Q: The target is a bacterial DUF2188 domain-containing protein: MASREQNEHKFTHWVTLPGGGRRYWLEISGRHGWYARYVKEVDATEQTTRFCQEIYNPSGELVEVHEKFPTDKGHRKVR

The starting design is an antibody Fv, numbered sequentially along each chain: VH: EVKLVESGGGLVKPGGSLKLSCTASGITLSESFTSWVRQIPEKRLEWVASITVDSDIYYPDSVKGRFTISRDNVRNILYLQMSSLRSEDTALYYCARRSNTDYWGQGTLVTVSS VL: DIVMTQAAFSNPVTLGTSASISCRSTKSDGIYGFGSELYWYLQKPGQSPQLLIYQHPESASGVPDRFSSSGSGTDFTLRISRVEAEDVGVYYCAQEHYDYYTFGGGTKLEIK

Predicted complex (target, then binder):
Amino acid sequence: MASREQNEHKFTHWVTLPGGGRRYWLEISGRHGWYARYVKEVDATEQTTRFCQEIYNPSGELVEVHEKFPTDKGHRKVR
Amino acid sequence: EVKLVESGGGLVKPGGSLKLSCTASGITLSESFTSWVRQIPEKRLEWVASITVDSDIYYPDSVKGRFTISRDNVRNILYLQMSSLRSEDTALYYCARRSNTDYWGQGTLVTVSS
Amino acid sequence: DIVMTQAAFSNPVTLGTSASISCRSTKSDGIYGFGSELYWYLQKPGQSPQLLIYQHPESASGVPDRFSSSGSGTDFTLRISRVEAEDVGVYYCAQEHYDYYTFGGGTKLEIK
């Protein structure tokens, strides 16, 4: 289980959520202006509640999500 | 308790067909990314099919056009329909549900031999 | 094509010491060019494979902190500190890109 210090080192961005949890993310650039965010959400005790990859097109629109935790759902298109 | 049980393996001639089943309990297959992975005895693991929650399906080139993954959401069963079987398809076939704590079955053996 | 290369055997280690298992891949940027995600699996004797390690950012649930993965680009290392008898088995690296997988050939951990 990762500590807050470990999460702050692994992820370059975060915001506080209602209830004292956090959403962390790390952006990775791809081809032709596409990018991904690896997003980790934790509760107030820093226990992971969600982990996913978000895929954005060059216009900045979220187009796909790969949910990884608590259940891996594979890549799913956003409509 | 999560349990995945593969069945349907056996001996089949080259060019033949076989349908594998994976019966799941303790999880709902329609809500999970699930896959078939095969293992050549004492050799590497090889992924052969995946199906997402939205029923998007993926295959490697080695089996594309010959293998079909499908899911019966009512009976909670994952299938692998194999056709045009070749000797290199001989392997132990696992079904797996991917998560941060993977679940794998025990595997079912498929032997393709003259 | 992605190829994942592992040595078939580790150097034998003494219980309680560290072991390292290497994995090298041909690079793949995937469909969008984000690169690939690296996984480590352990297959204990007579058992099915089990997920052990994410390369980035986190290990699998319930995995002891003595297992760690490091590396970048095409070269990755699984380190096992304080090796226990229960760690015997074959360690596979795997690379995922957009729901596609490629497994390495596996490295058997041997204890002196």

How does it sit on the target?

A: All structures and outcomes here come from comparing computed predictions, not from measurement. VH lies along the target loop from T71 to R76, where VH F33 and V53 pair backbones with target D72 and K73. VL Y32 and F34 cover the target's strands around W34 and I55, while VL D29, E37 and E58 form salt bridges with target R31, K68 and K40.

Q: VH T52, in CDR-H2, only grazes target K73, G74 and H75. Tell me what T52Y does to predicted affinity.

A: It leaves it about unchanged, so the start remains the incumbent, the best design so far. The tyrosine rests against target D72, K73 and G74, but VH F33 loses contacts there, which may cancel any gain.

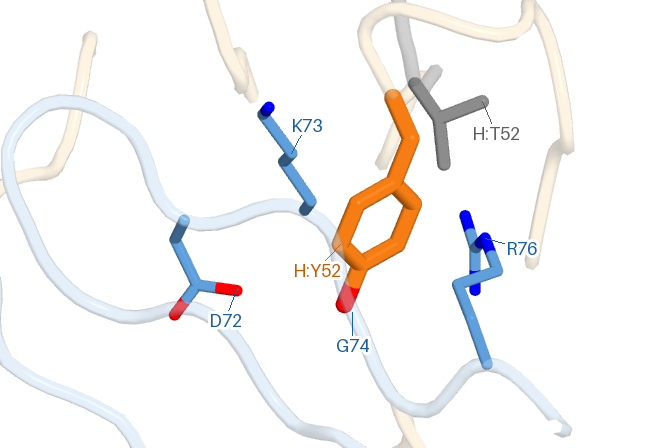
VH T52Y near target D72, K73, G74 and R76, with the old side chain gray, the new one orange and target residues blue. Each close-up shows one of several predicted models, with close polar atoms joined by dashes; the text counts only contacts that most of the models share.

Q: VL E58, in CDR-L2, pairs with target K40. What would you anticipate for binding from E58D?

A: Essentially no predicted change. The shorter acid bridges to target K10 instead, apparently an even trade.

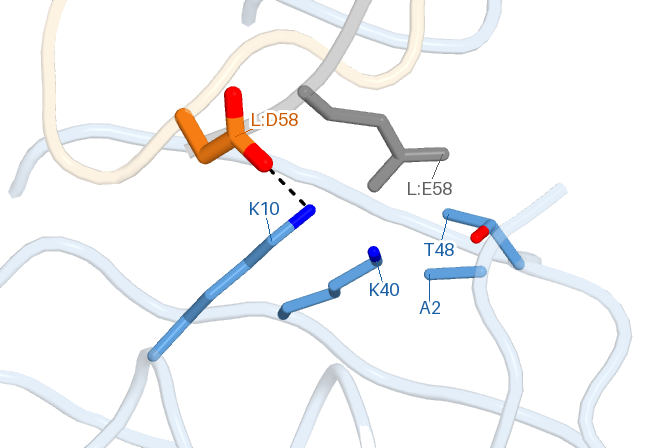
VL E58D with target K10 and K40.

Q: How should VL E58L, which removes that acid facing target K40, rank against the incumbent?

A: About level in predicted binding. Leucine leans on target K10 and F51, so nonpolar contact may compensate for the salt bridge.

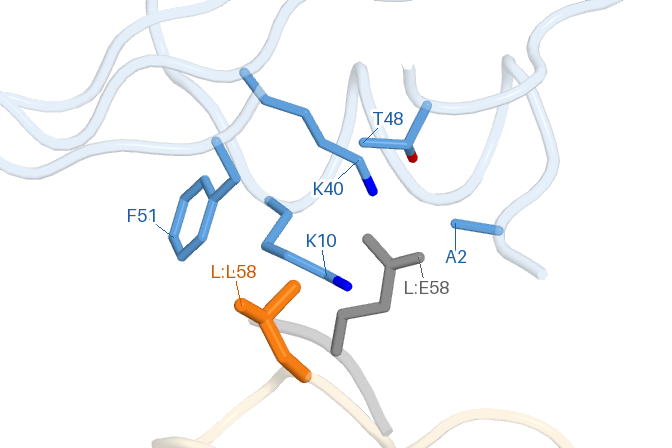
VL E58L with target K10, K40 and F51.

Q: VL D99, in CDR-L3, touches target H75 and hydrogen-bonds to its backbone. Is the expected effect of D99F on affinity positive, negative or null?

A: Negative, as modelled. The design has no reliable placement, so its contacts are unknown. Phenylalanine's side chain cannot hydrogen-bond, and its bulk may fit poorly.

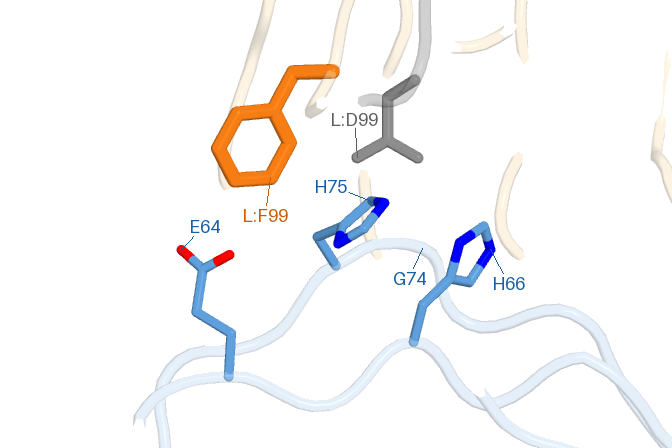
VL D99F with target E64, H66, G74 and H75.

Q: VH S99, in CDR-H3, brushes target P70 and D72. In CDR-L1, VL D29 pairs with target R31, and VL E37 with target K68 and Y38. Classify VH S99G plus VL D29I/E37V.

A: Strongly affinity-reducing, by prediction, with no trustworthy pose. Removing acids that face basic residues is a plausible cause, though no single mutation can be blamed.

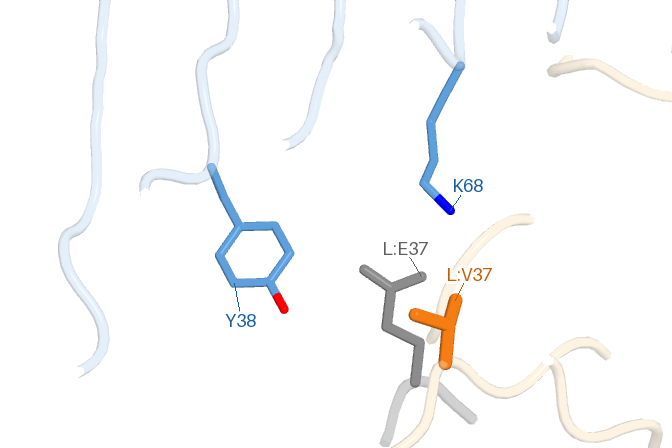
VL E37V with target Y38 and K68.

Q: VL E96, in CDR-L3, just reaches target H66 and K68. In which direction does E96T push modelled binding?

A: Nowhere much. Threonine makes no lasting target contact, and VL Y39 loses its hydrogen bond to target K68, suggesting that neither the acid nor that bond contributes much.

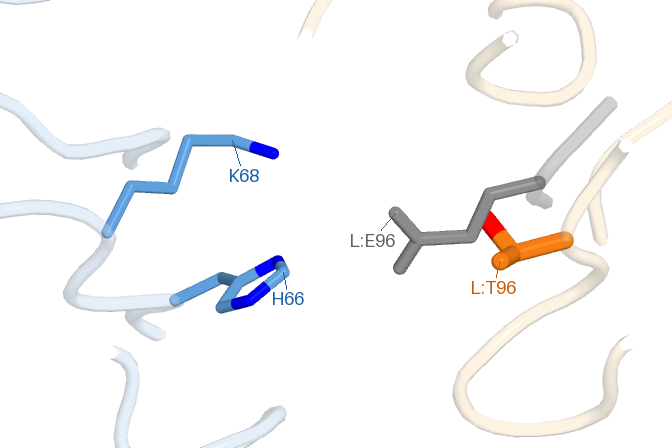
VL E96T with target H66 and K68.

Q: VH V53, in CDR-H2, pairs backbones with target K73 and touches K73 and R76. What does V53Q do to predicted affinity?

A: It leaves it about the same. Glutamine gives up target R76 but keeps the K73 contacts, including the backbone bond, which probably needs no particular side chain.

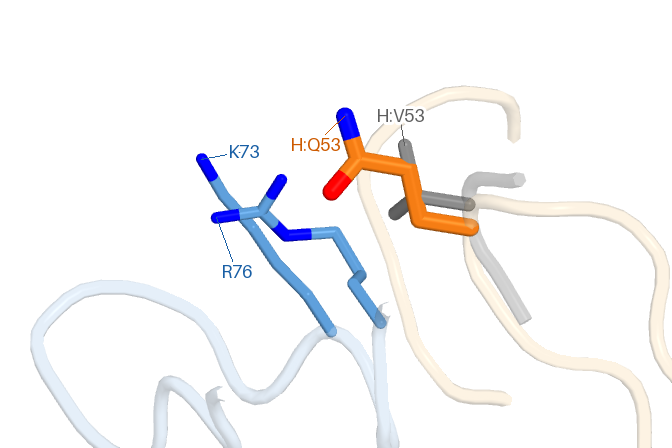
VH V53Q with target K73 and R76.

Q: If you tried VH T52N, where threonine skims target K73 to H75, what would you anticipate?

A: Essentially no change in computed binding. Asparagine hydrogen-bonds to the target H75 backbone, but VL Y32 loses its bond to target E64, perhaps offsetting that.

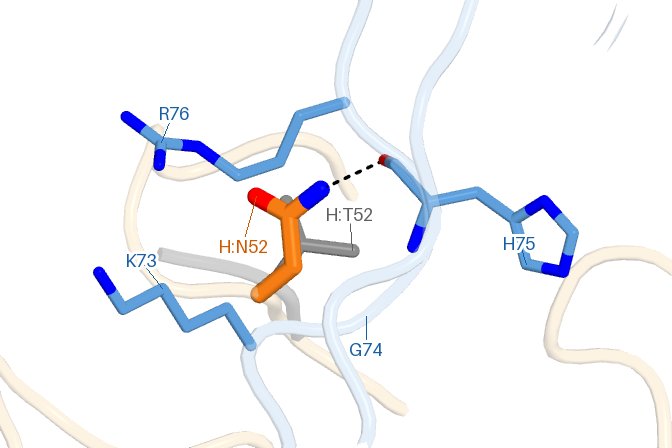
VH T52N with target K73 through R76.

Q: VL Y98, in CDR-L3, lies against target E64 and H75 and hydrogen-bonds to E64. How should Y98H rank?

A: Above the incumbent in predicted binding, so it takes over. Histidine keeps the same contacts, and VL E58 now meets target F51. The smaller ring may fit better, but the contacts do not clearly explain the gain.

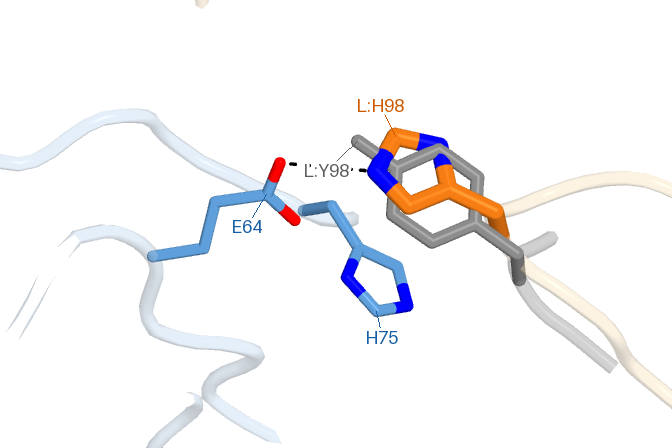
VL Y98H with target E64 and H75.

Q: In this incumbent, VH T52 touches target G74, VH V53 pairs backbones with target K73, and VH R98, in CDR-H3, does so with target D72. Is the effect of VH T52N/V53A/R98G positive, negative or null?

A: Positive for predicted affinity, and all three carry forward. VH N52 bonds to the target H75 backbone, and VH A53 keeps hold of target K73. VH G98 hardly reaches target D72, but neighbouring VH S99 now hydrogen-bonds to target D72 and H66. Glycine may let the loop settle differently, though the credit belongs to the set.

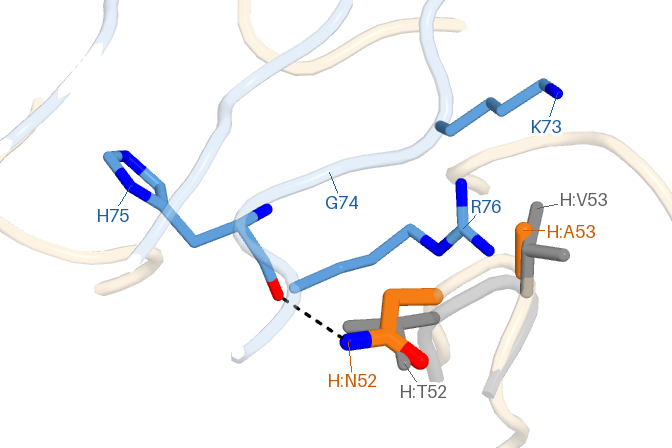
VH T52N/V53A with target K73 through R76.

Q: VL D99 now rests on target H75 without a hydrogen bond. Classify D99N as affinity-enhancing, affinity-reducing or neutral.

A: Affinity-enhancing, by prediction, and it joins the incumbent. Asparagine restores the bond to the target H75 backbone, and VL E58 regains target K40, though backbone bonds from CDR-L1 to target R31 are lost. An amide can donate a hydrogen bond, which may suit this spot better than an acid or phenylalanine.

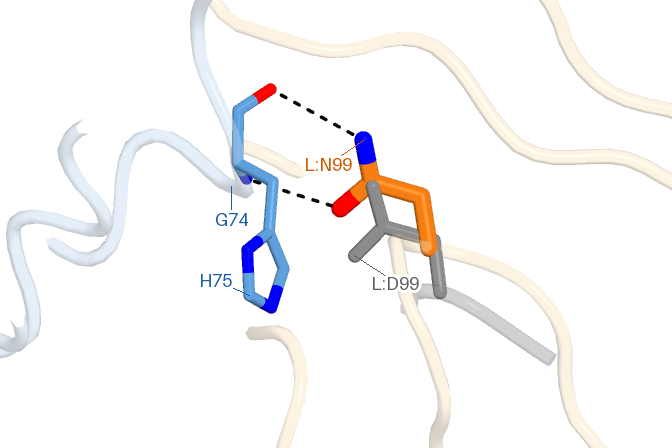
VL D99N with target G74 and H75.

Q: VH F33, in CDR-H1, pairs backbones with target D72 and covers K73 and G74. Which way does F33W push binding?

A: Downward, in the prediction. Tryptophan keeps the backbone bond but shifts its packing from target K73 to D72, and VL N99 loses its bond to target H75. The larger ring may disturb the fit along this loop.

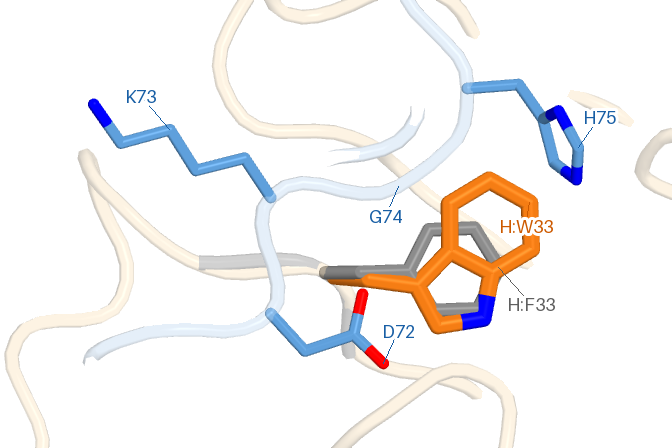
VH F33W with target D72 through H75.

Q: VL H98 hydrogen-bonds to target E64. Tell me what the reversion H98Y does to affinity.

A: It lowers predicted affinity, so histidine stays. Tyrosine touches target E64, H75 and K77 but here lacks the hydrogen bond. Histidine is favored in both backgrounds, possibly because it sits more easily beside the acid.

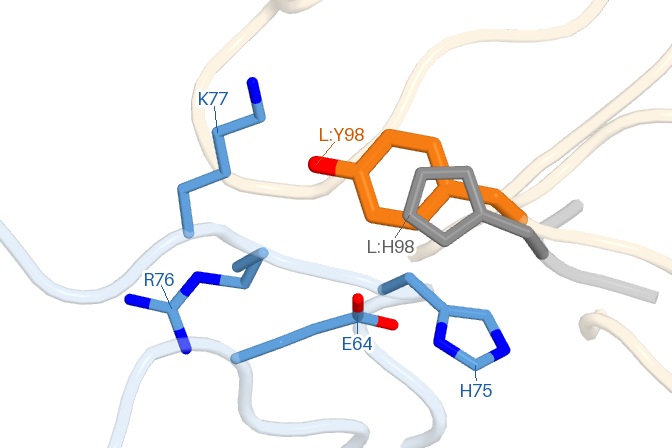
VL H98Y with target E64, H75 and K77.

Q: VL Y54, in the framework, has no consistent target contact. What would you anticipate from Y54D?

A: Essentially no change in expected binding. Aspartate also stays clear of the target. VL Q55 gains a bond to target K68 while VL P57 and E58 lose contacts, and these shifts may balance.

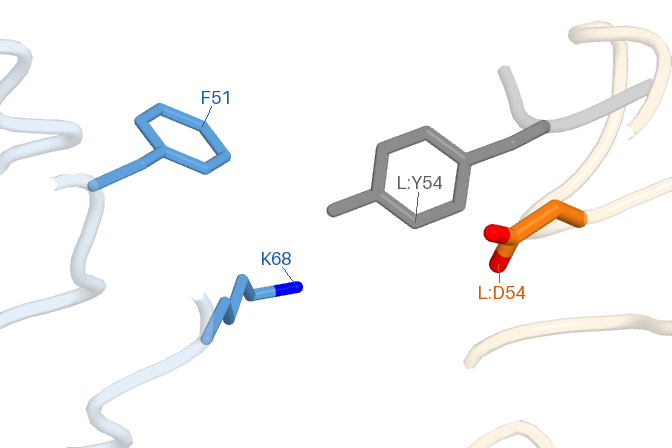
VL Y54D with target F51 and K68.

Q: VH D54, in CDR-H2, forms a salt bridge with target R76, VL Y39 in CDR-L1 now has no stable partner, and VL H98 bonds to target E64. How should VH D54Y plus VL Y39D/H98Q rank?

A: Below the incumbent in predicted binding. VH Y54 lies against target K73 and R76 without a charge pair, VL D39 stays unengaged, and VL Q98 scarcely reaches target E64. Either lost polar interaction could matter, but this design cannot separate the mutations.

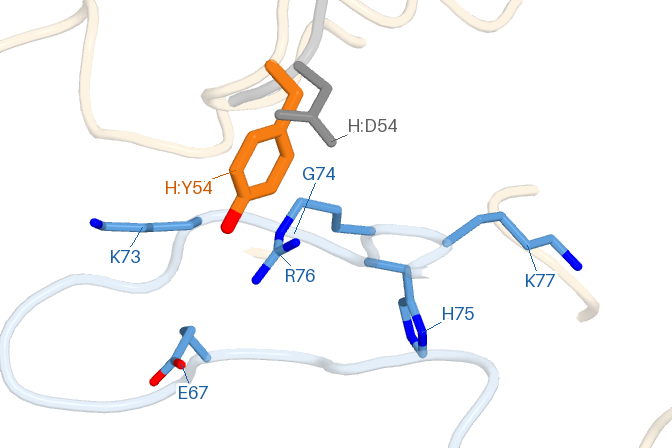
VH D54Y with target K73 through K77.

Q: VL E37 has its salt bridge to target K68. Is the effect of E37W positive, negative or null?

A: Negative for modelled affinity. Tryptophan presses against target Y38 and K68, but packing seems a poor substitute for the charge. That agrees with the earlier design containing VL E37V.

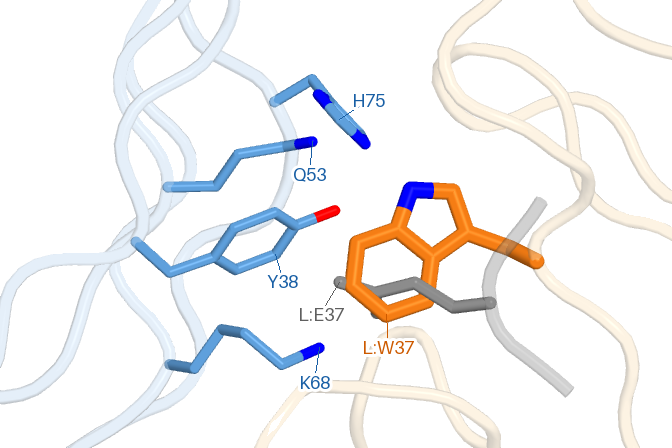
VL E37W with target Y38, Q53 and K68.

Q: VL E96 now hydrogen-bonds to target H75. How would you classify E96F?

A: As affinity-enhancing in the prediction, making it the new incumbent. Phenylalanine nestles against target H66 and H75. A ring probably suits these histidines, supplying packing that the acid and the short threonine do not.

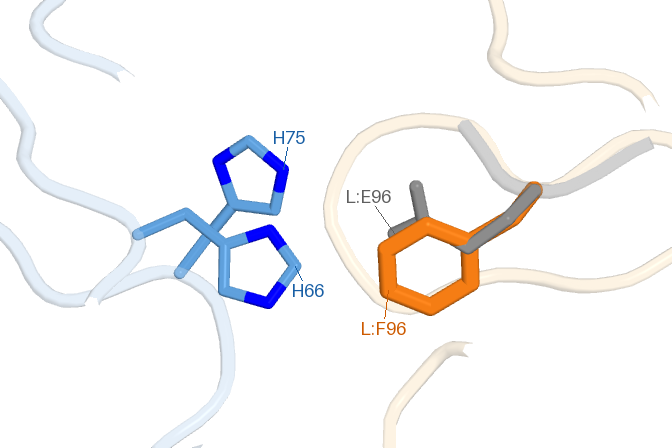
VL E96F with target H66 and H75.

Q: Which design is best overall?

A: The one carrying VH T52N/V53A/R98G and VL E96F/Y98H/D99N: VH: EVKLVESGGGLVKPGGSLKLSCTASGITLSESFTSWVRQIPEKRLEWVASINADSDIYYPDSVKGRFTISRDNVRNILYLQMSSLRSEDTALYYCARGSNTDYWGQGTLVTVSS VL: DIVMTQAAFSNPVTLGTSASISCRSTKSDGIYGFGSELYWYLQKPGQSPQLLIYQHPESASGVPDRFSSSGSGTDFTLRISRVEAEDVGVYYCAQFHHNYYTFGGGTKLEIK

Its predicted binding is far better than the start's, and its interface is modelled with confidence.

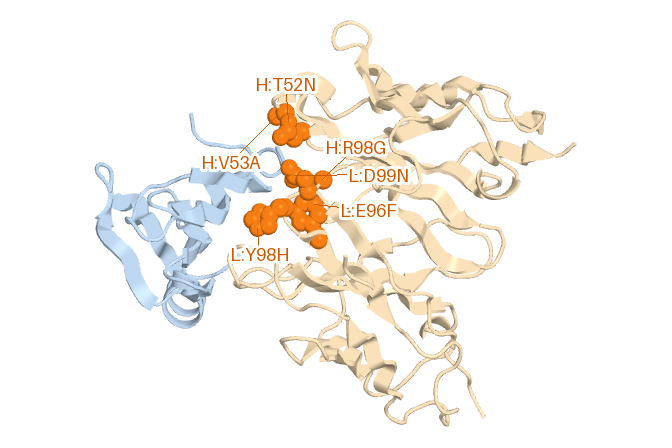
The final complex, with the target pale blue, the binder pale orange and side chains that differ from the start as orange spheres.

Q: What does this target want from a binder?

A: Along the target loop from D72 to R76, the predictions favor backbone pairing from VH F33 and A53, with asparagines at VH 52 and VL 99 bonding to the target H75 backbone. Glycine at VH 98 accompanies bonds from VH S99 to target H66 and D72, although the VH mutations are supported only as a group. The predictions also favor phenylalanine at VL 96 against target H66 and H75, and histidine at VL 98 facing target E64.

On the target's strands, the best design keeps aromatic VL Y32 and F34, both untested, and an acid at VL 37 for target K68. Acids at VL 29 and VH 54 meet target R31 and R76, but neither is varied alone. VL 58 tolerates aspartate or leucine.

The predictions argue against removing the charge at VL 37, and against bulkier rings at VH 33, VL 98 and VL 99, where the favored residues already reach their partners.